# Editing a minibinder against a DUF3127 domain-containing protein

The target was a DUF3127 domain-containing protein from Planctomycetia.

Target sequence: MSDSTVSGQVLLIEPVRSFGQSGFRKRLVVIQQARGKTTNYVPLDFVGDACSSVDDLREGDVIRVTYRLSGRRWQRDETAEVRYFLSVEALSFDFVEDARPPARPSGGSERRASRNAQTADSPF

Starting minibinder: MEFYGYVENDNNKYRAYARRDGDKTTILVEFKGRFFPYTVKGVTDDTFDEYVMDVVEEADYVDRQ

In silico complex, binder last:
Amino acid sequence: MSDSTVSGQVLLIEPVRSFGQSGFRKRLVVIQQARGKTTNYVPLDFVGDACSSVDDLREGDVIRVTYRLSGRRWQRDETAEVRYFLSVEALSFDFVEDARPPARPSGGSERRASRNAQTADSPF
Amino acid sequence: MEFYGYVENDNNKYRAYARRDGDKTTILVEFKGRFFPYTVKGVTDDTFDEYVMDVVEEADYVDRQ
């Protein structure tokens, strides 16, 4: 048996968005995959309770993500064009063993505590 | 509220309604008798469908709980 998985290096972690009366939470994480001279970008949605697991991630982490695909068909009315939308929902992830920096080097390569998105000197 | 159509996924049908009130748009999705409203400013023709998908995702998540 095999799970649907995709691996890559975390490129972007967006802040959580909350919306709707249910307080539904959604958080985008984009991973990148090197493909020779080009880069593939895979946007992943963490939703609901899964959003808190993103707190363990940092840009640069290499992860393997278990996902499900949600394809949606939309037509505003019978005369409108049909559109198709795809979301990739991240269900869980594991860190790839060789992805983390080794024990803390003196250059402070681990950025979790000091350079998260809460720094006040971010340009915007 | 005007009916705008439905989103299909597997055997699920999510009915979408919307109303524009100035620069605000309220999107309402119905699924299995539950209603999911979302009011957002500055909706354009290019972004409307994306917001509908967001509310459908909410409805789907709640249904799975």

All structures and outcomes here were predicted by computer, and no binding was measured.

## 1. Val7Gln

Val7Gln, in the binder's first strand, reduced predicted binding relative to the starting design, the first incumbent. Valine had packed against target Arg72 and Trp74. Glutamine traded Trp74 for Arg73, and neighboring binder Glu8 lost its bonds to Arg73. A compact, nonpolar side chain probably suited this strand better.

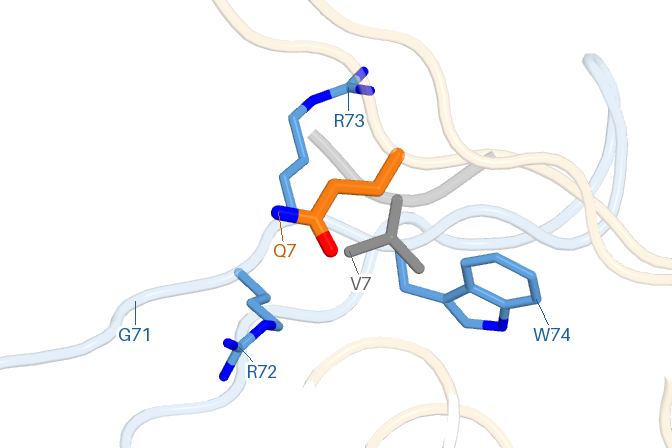
Val7Gln beside target Gly71, Arg72, Arg73 and Trp74, with the old side chain gray, the new one orange and the target blue. In every panel, a dashed line is a polar contact in that particular model; the text goes by what most predictions agree on, which may be fewer bonds.

## 2. Glu8His

With Glu8His, one residue along, the modelled interface deteriorated. Histidine kept the backbone hydrogen bond to target Arg73 but not the salt bridge, suggesting that the negative charge contributed beyond the strand pairing.

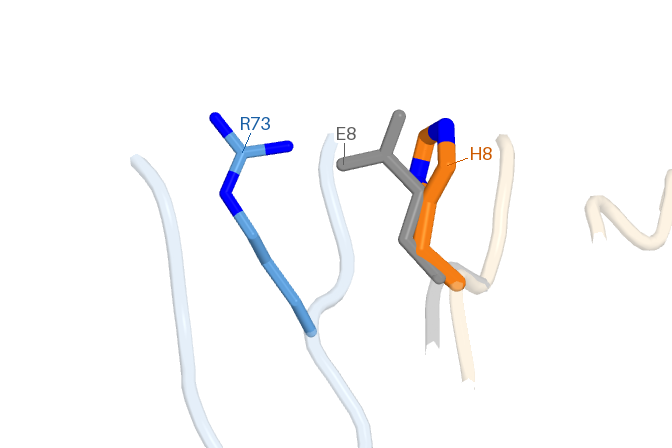
Glu8His with target Arg73.

## 3. Gly5Ser

Gly5Ser, also in the first strand, was computed to be unfavorable. Glycine's backbone hydrogen bond to target Arg76 disappeared, and serine only grazed the surface. Binder Val7 and Glu8 lost contacts too, as though even a small side chain disturbed the strand's alignment.

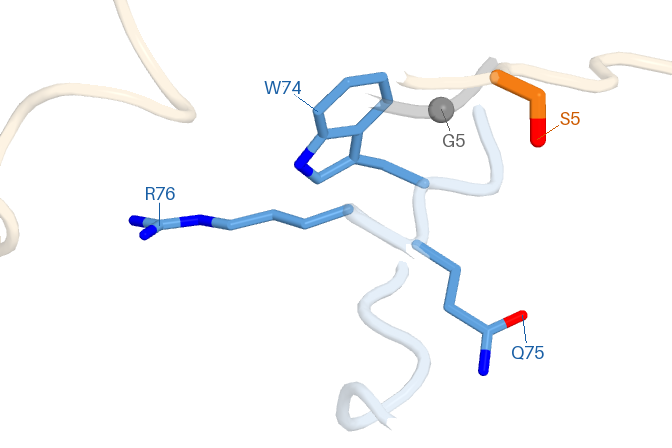
Gly5Ser near target Trp74, Gln75 and Arg76.

## 4. Asp49Ser

Computed binding went down with Asp49Ser, in the binder's helix. Aspartate had hydrogen-bonded to target Trp74, rested against Trp74 and Phe85, and formed salt bridges with Arg76 and Arg83. Serine kept Phe85 and hydrogen-bonded to Arg83, apparently a poor substitute for a carboxylate between arginines.

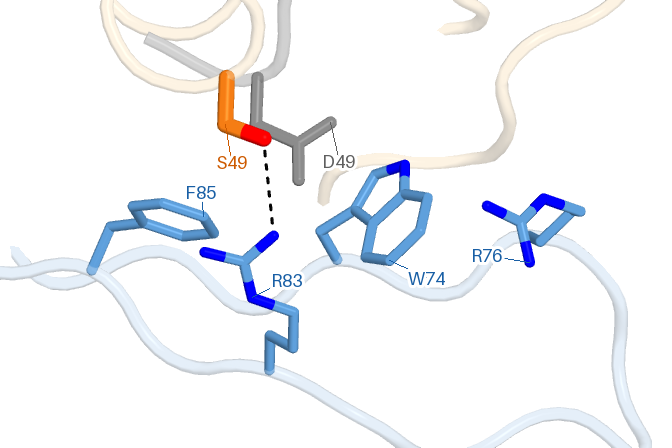
Asp49Ser among target Trp74, Arg76, Arg83 and Phe85.

## 5. Gly5Phe, Pro37His, Val62Leu

Combining Gly5Phe, Pro37His and Val62Leu cut predicted affinity sharply. Phenylalanine lost the backbone bond to target Arg76 and found no lasting partner. Histidine, in the fourth strand, added a hydrogen bond to target Gln21, while helix position 62 remained peripheral. The earlier serine result made position 5 the suspect, though this mutant did not isolate it.

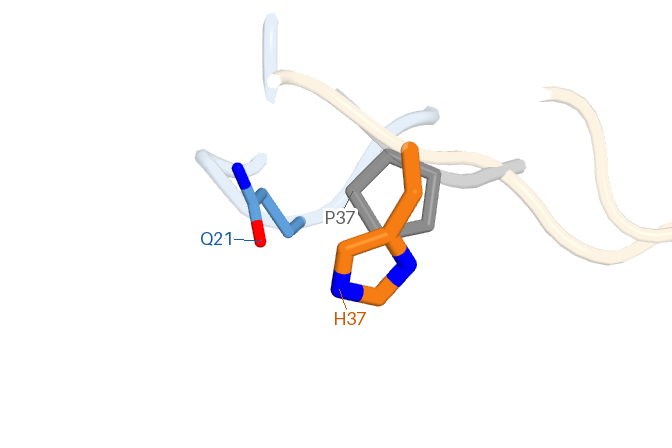
Pro37His with target Gln21.

## 6. Gly5Ser, Val52Ile, Asp60Val

The modelled interface deteriorated badly under Gly5Ser, Val52Ile and Asp60Val. Serine now hydrogen-bonded to target Trp74 instead of Arg76. In the helix, isoleucine lost valine's packing on Trp74, and removing Asp60 broke a salt bridge to target Arg68. The drop exceeded that for Gly5Ser alone, suggesting an added cost from the helix edits.

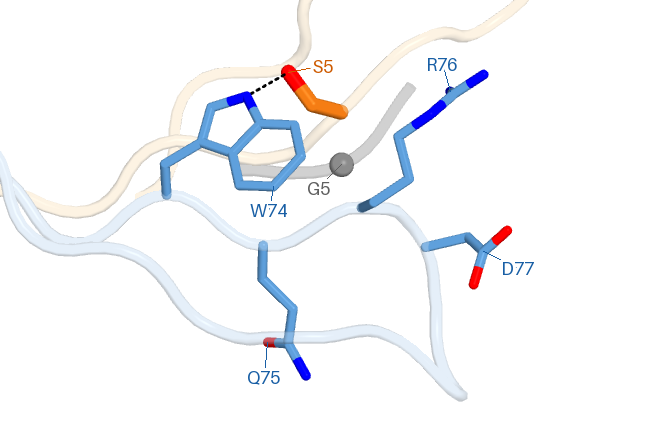
Gly5Ser alongside target Trp74, Gln75, Arg76 and Asp77.

## 7. Phe48Leu, Glu58Asp, Tyr61Phe

The helix edits Phe48Leu, Glu58Asp and Tyr61Phe greatly reduced predicted binding. Leucine gave up the contact with target Arg76, and the shorter acid at 58 still bonded to target Ser22 but no longer to its backbone. Without tyrosine's hydroxyl, residue 61 kept target Phe24 but lost Val47, Gly48 and a hydrogen bond to the backbone of target Asp49. These costs could not be separated.

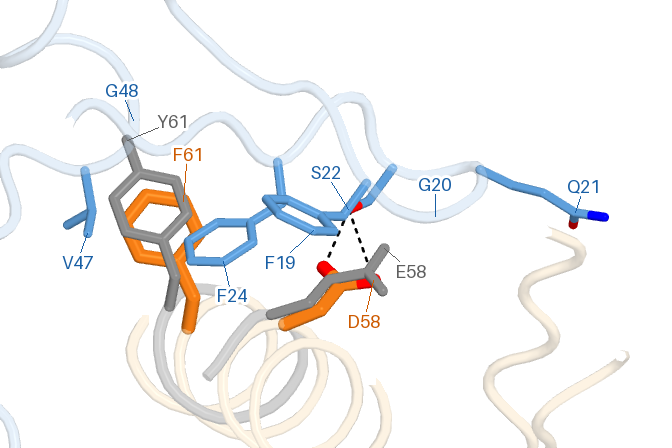
Glu58Asp and Tyr61Phe near target Ser22, Phe24, Val47 and Gly48.

## 8. Asp49Arg, Val55Ala, Glu57Met

Predicted affinity decreased for the helix mutant carrying Asp49Arg, Val55Ala and Glu57Met. Arginine replaced the salt bridges at 49 with likely repulsion from target Arg83. Methionine gave up glutamate's salt bridge to target Lys26 but added packing on Val47, and position 55 still only brushed target Phe19. The charge reversal was a plausible cause.

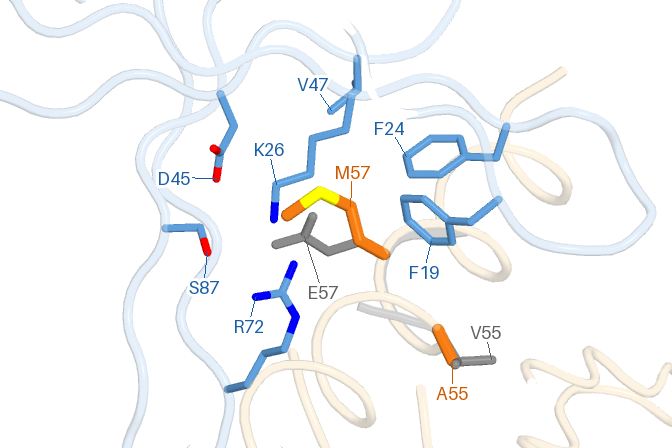
Glu57Met and Val55Ala near target Phe19, Phe24, Lys26 and Val47.

## 9. Glu57Gln, Glu58Phe, Tyr61Lys

Together, Glu57Gln, Glu58Phe and Tyr61Lys were computed to be highly unfavorable. Glutamine held target Lys26 by a hydrogen bond instead of a salt bridge, and phenylalanine lay against target Ser22 without bonding to it. Lysine abandoned tyrosine's site for target Glu89, close to the positive Arg68. Both packing and polar contacts thus suffered along this end of the helix.

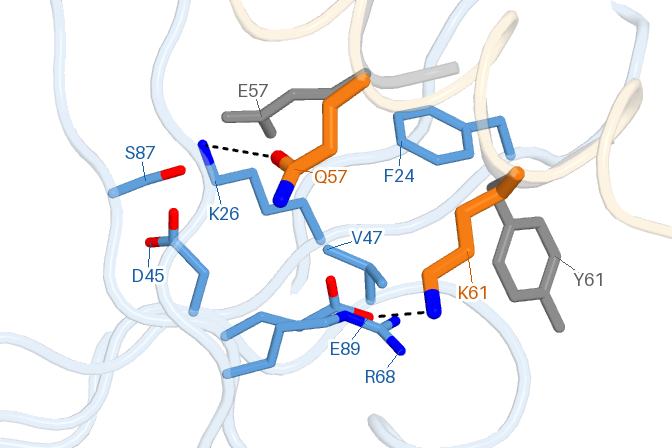
Glu57Gln and Tyr61Lys with target Phe24, Lys26, Val47, Arg68 and Glu89.

## 10. Glu8Lys, Asp54Ser, Val62Gln

Computed binding fell steeply with Glu8Lys, Asp54Ser and Val62Gln. Lysine kept the strand pairing but set a positive charge beside target Arg73. In the helix, serine lost Asp54's salt bridges to target Arg17 and Lys26, while glutamine gained packing on Ser22. Removing acids that faced basic residues probably outweighed that gain.

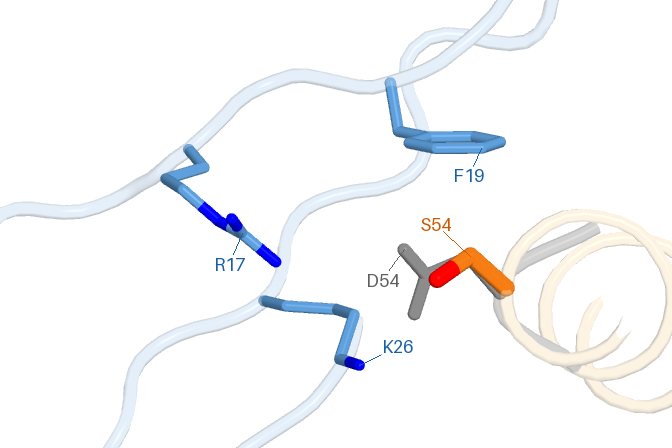
Asp54Ser facing target Arg17, Phe19 and Lys26.

## 11. Met53Trp, Glu58Leu, Tyr61Phe

Met53Trp, Glu58Leu and Tyr61Phe, all in the helix, left predicted binding much reduced. The binder shifted on the target. Methionine had fitted against target Arg72, Trp74 and Phe85, whereas tryptophan, perhaps too bulky, kept only Arg72. The other new side chains touched target Phe24 but could not supply the hydrogen bonds to Ser22 and target Asp49.

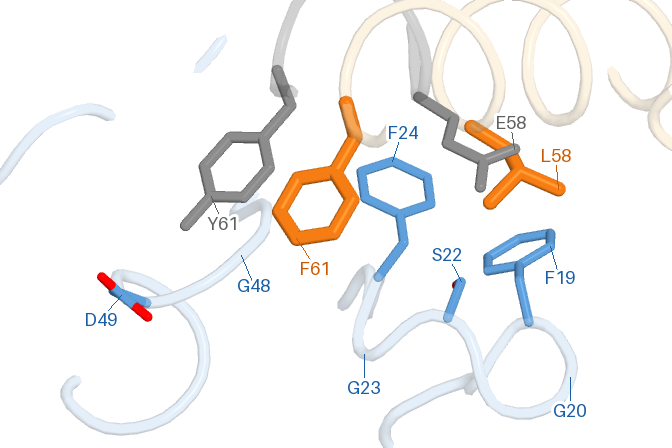
Tyr61Phe and Glu58Leu near target Phe19, Ser22, Gly23, Phe24 and Asp49.

## 12. Asp49Asn

The binder edit Asp49Asn lowered predicted affinity. Although nearly the same shape as aspartate, asparagine retained only target Phe85, losing Trp74 and the salt bridges to Arg76 and Arg83. Alongside the serine and arginine mutants, this pointed to a need for negative charge.

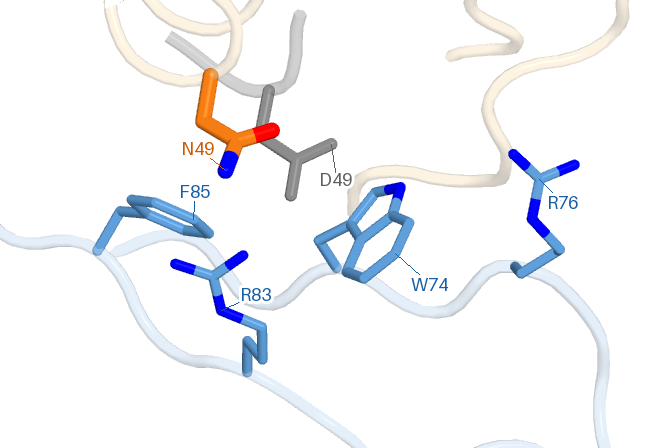
Asp49Asn among target Trp74, Arg76, Arg83 and Phe85.

## 13. Arg64Tyr

At the end of the helix, Arg64Tyr made the modelled interface deteriorate severely. Arginine had packed against target Arg68, despite their like charges, and formed a salt bridge with Glu89. Tyrosine held on to neither, so the arginine may have anchored this end of the binder.

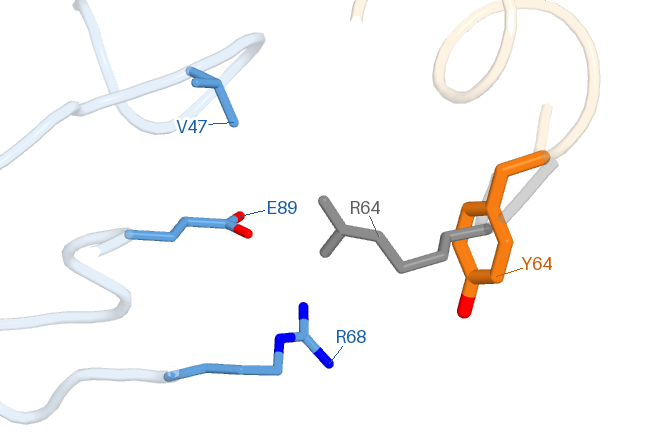
Arg64Tyr near target Val47, Arg68 and Glu89.

## 14. Tyr4Trp, Glu8Leu, Glu50Pro

A large fall in computed binding followed Tyr4Trp, Glu8Leu and Glu50Pro. In the first strand, tryptophan found no stable partner where tyrosine had skimmed the target, and leucine lost the backbone bond and salt bridge to target Arg73. Proline gained packing on target Phe85 but, lacking a backbone NH, may have strained the helix.

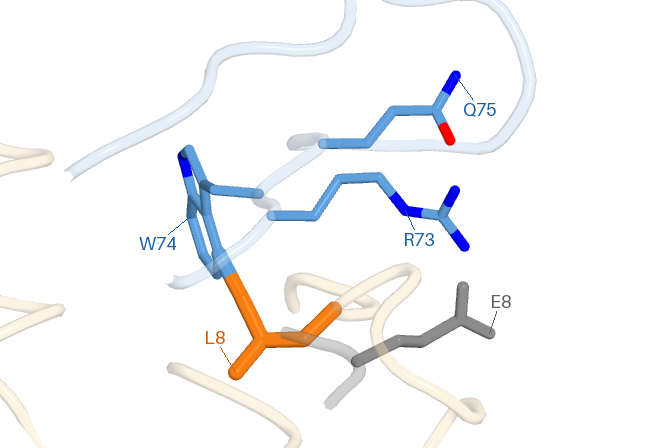
Glu8Leu near target Arg73, Trp74 and Gln75, with the old binder laid onto the new pose.

## 15. Tyr61Lys

On its own, Tyr61Lys reduced predicted binding heavily. Lysine touched target Phe24 and paired with Glu89, but approached Arg68 and lost Val47, Gly48 and the backbone bond to target Asp49. The new salt bridge seemingly could not replace a ring that both packed and hydrogen-bonded.

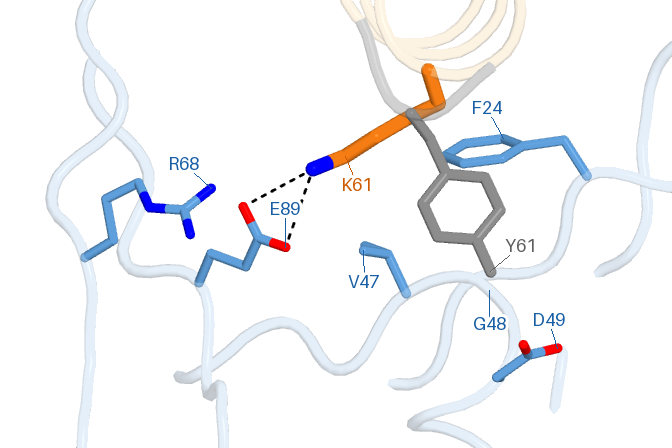
Tyr61Lys among target Phe24, Val47, Gly48, Asp49, Arg68 and Glu89.

## 16. Phe48Leu, Asp54Asn, Asp60Glu

Predicted binding was essentially unchanged by Phe48Leu, Asp54Asn and Asp60Glu, and the incumbent stayed. Leucine again lost target Arg76. Asparagine gave up the salt bridges at 54 but kept target Phe19 and hydrogen-bonded to Lys26, while glutamate moved the salt bridge at 60 from target Arg68 to Arg72. Unless the edits offset one another, neither Phe48 nor the charge at 54 was essential.

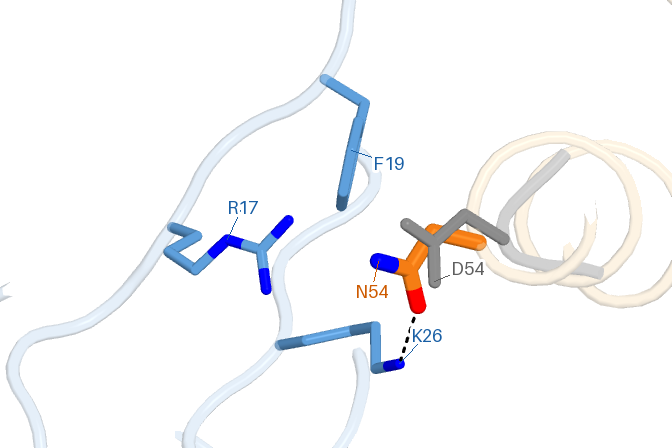
Asp54Asn facing target Arg17, Phe19 and Lys26.

## 17. Tyr4Lys

With Tyr4Lys the modelled interface improved, and this mutant became the incumbent. Where tyrosine had made only glancing contact, lysine formed a backbone hydrogen bond with target Asp77. Binder Phe3 also settled against Asp77, and binder Tyr6 gained a hydrogen bond to target Gln75. Lysine made no salt bridge, so the benefit probably came from better strand pairing.

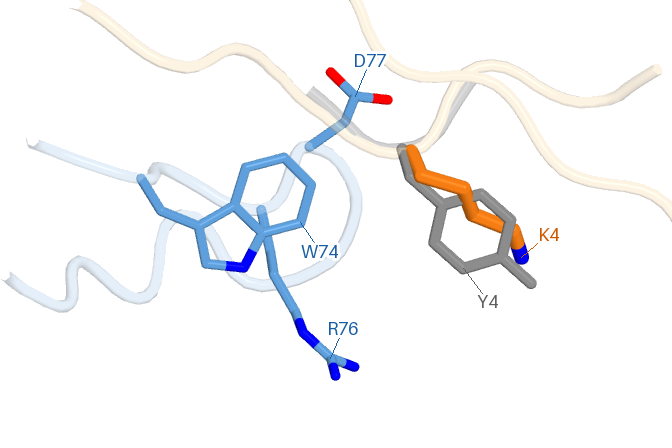
Tyr4Lys near target Trp74, Arg76 and Asp77.

## 18. Tyr6Val, Tyr38Asn, Glu57Thr

Adding Tyr6Val, Tyr38Asn and Glu57Thr to the Tyr4Lys incumbent increased predicted affinity, and the edits were kept. Valine, well suited to strands, shed tyrosine's other contacts with target Gln75 but preserved the backbone bond. Asparagine, in the fourth strand, kept target Phe19 and added a hydrogen bond to the Gly20 backbone.

Threonine gave up the salt bridge to target Lys26 but removed an acid from beside Asp45, packed on Phe24 and Val47, and hydrogen-bonded to Arg72. Binder Met53 and Val56 also gained contacts with Arg72. No edit could be credited individually.

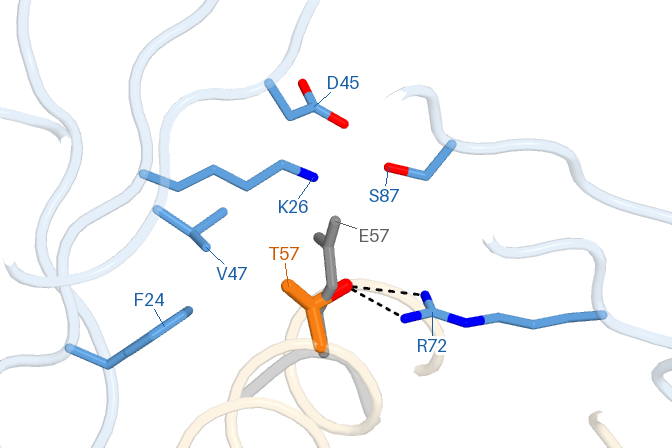
Glu57Thr among target Phe24, Lys26, Asp45, Val47 and Arg72.

## What the target wants

The best design carried Tyr4Lys, Tyr6Val, Tyr38Asn and Glu57Thr. Its predicted binding was far better than the start's, and its interface was modelled with confidence.

Final sequence: MEFKGVVENDNNKYRAYARRDGDKTTILVEFKGRFFPNTVKGVTDDTFDEYVMDVVTEADYVDRQ

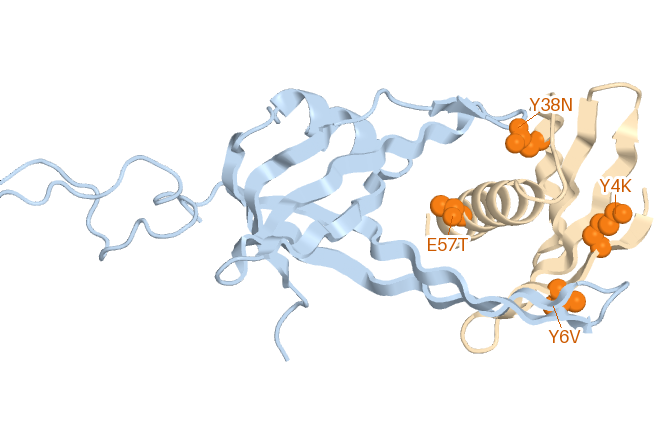
The final complex, with the target pale blue, the binder pale orange and the changed side chains as orange spheres.

The predictions favored a first strand paired with target Arg73, Gln75 and Asp77 through the backbones of binder residues 8, 6 and 4. That strand did best with lysine at 4, glycine at 5, a compact hydrophobe at 7 and an acid at 8.

On the binder's helix, they favored aspartate at 49 between target Arg76 and Arg83, Val52 and Met53 against target Trp74, tyrosine at 61 for its ring and hydroxyl, and arginine at 64 opposite target Glu89. Support for a polar contact at 54, glutamate at 58, an acid at 60, and the final Val6, Asn38 and Thr57 came only from combined edits.

The changes to avoid, by these predictions, were adding a side chain at 5, neutralizing or reversing the acids at 8 and 49, and replacing Val7, Tyr61 or Arg64 with residues unable to keep their contacts.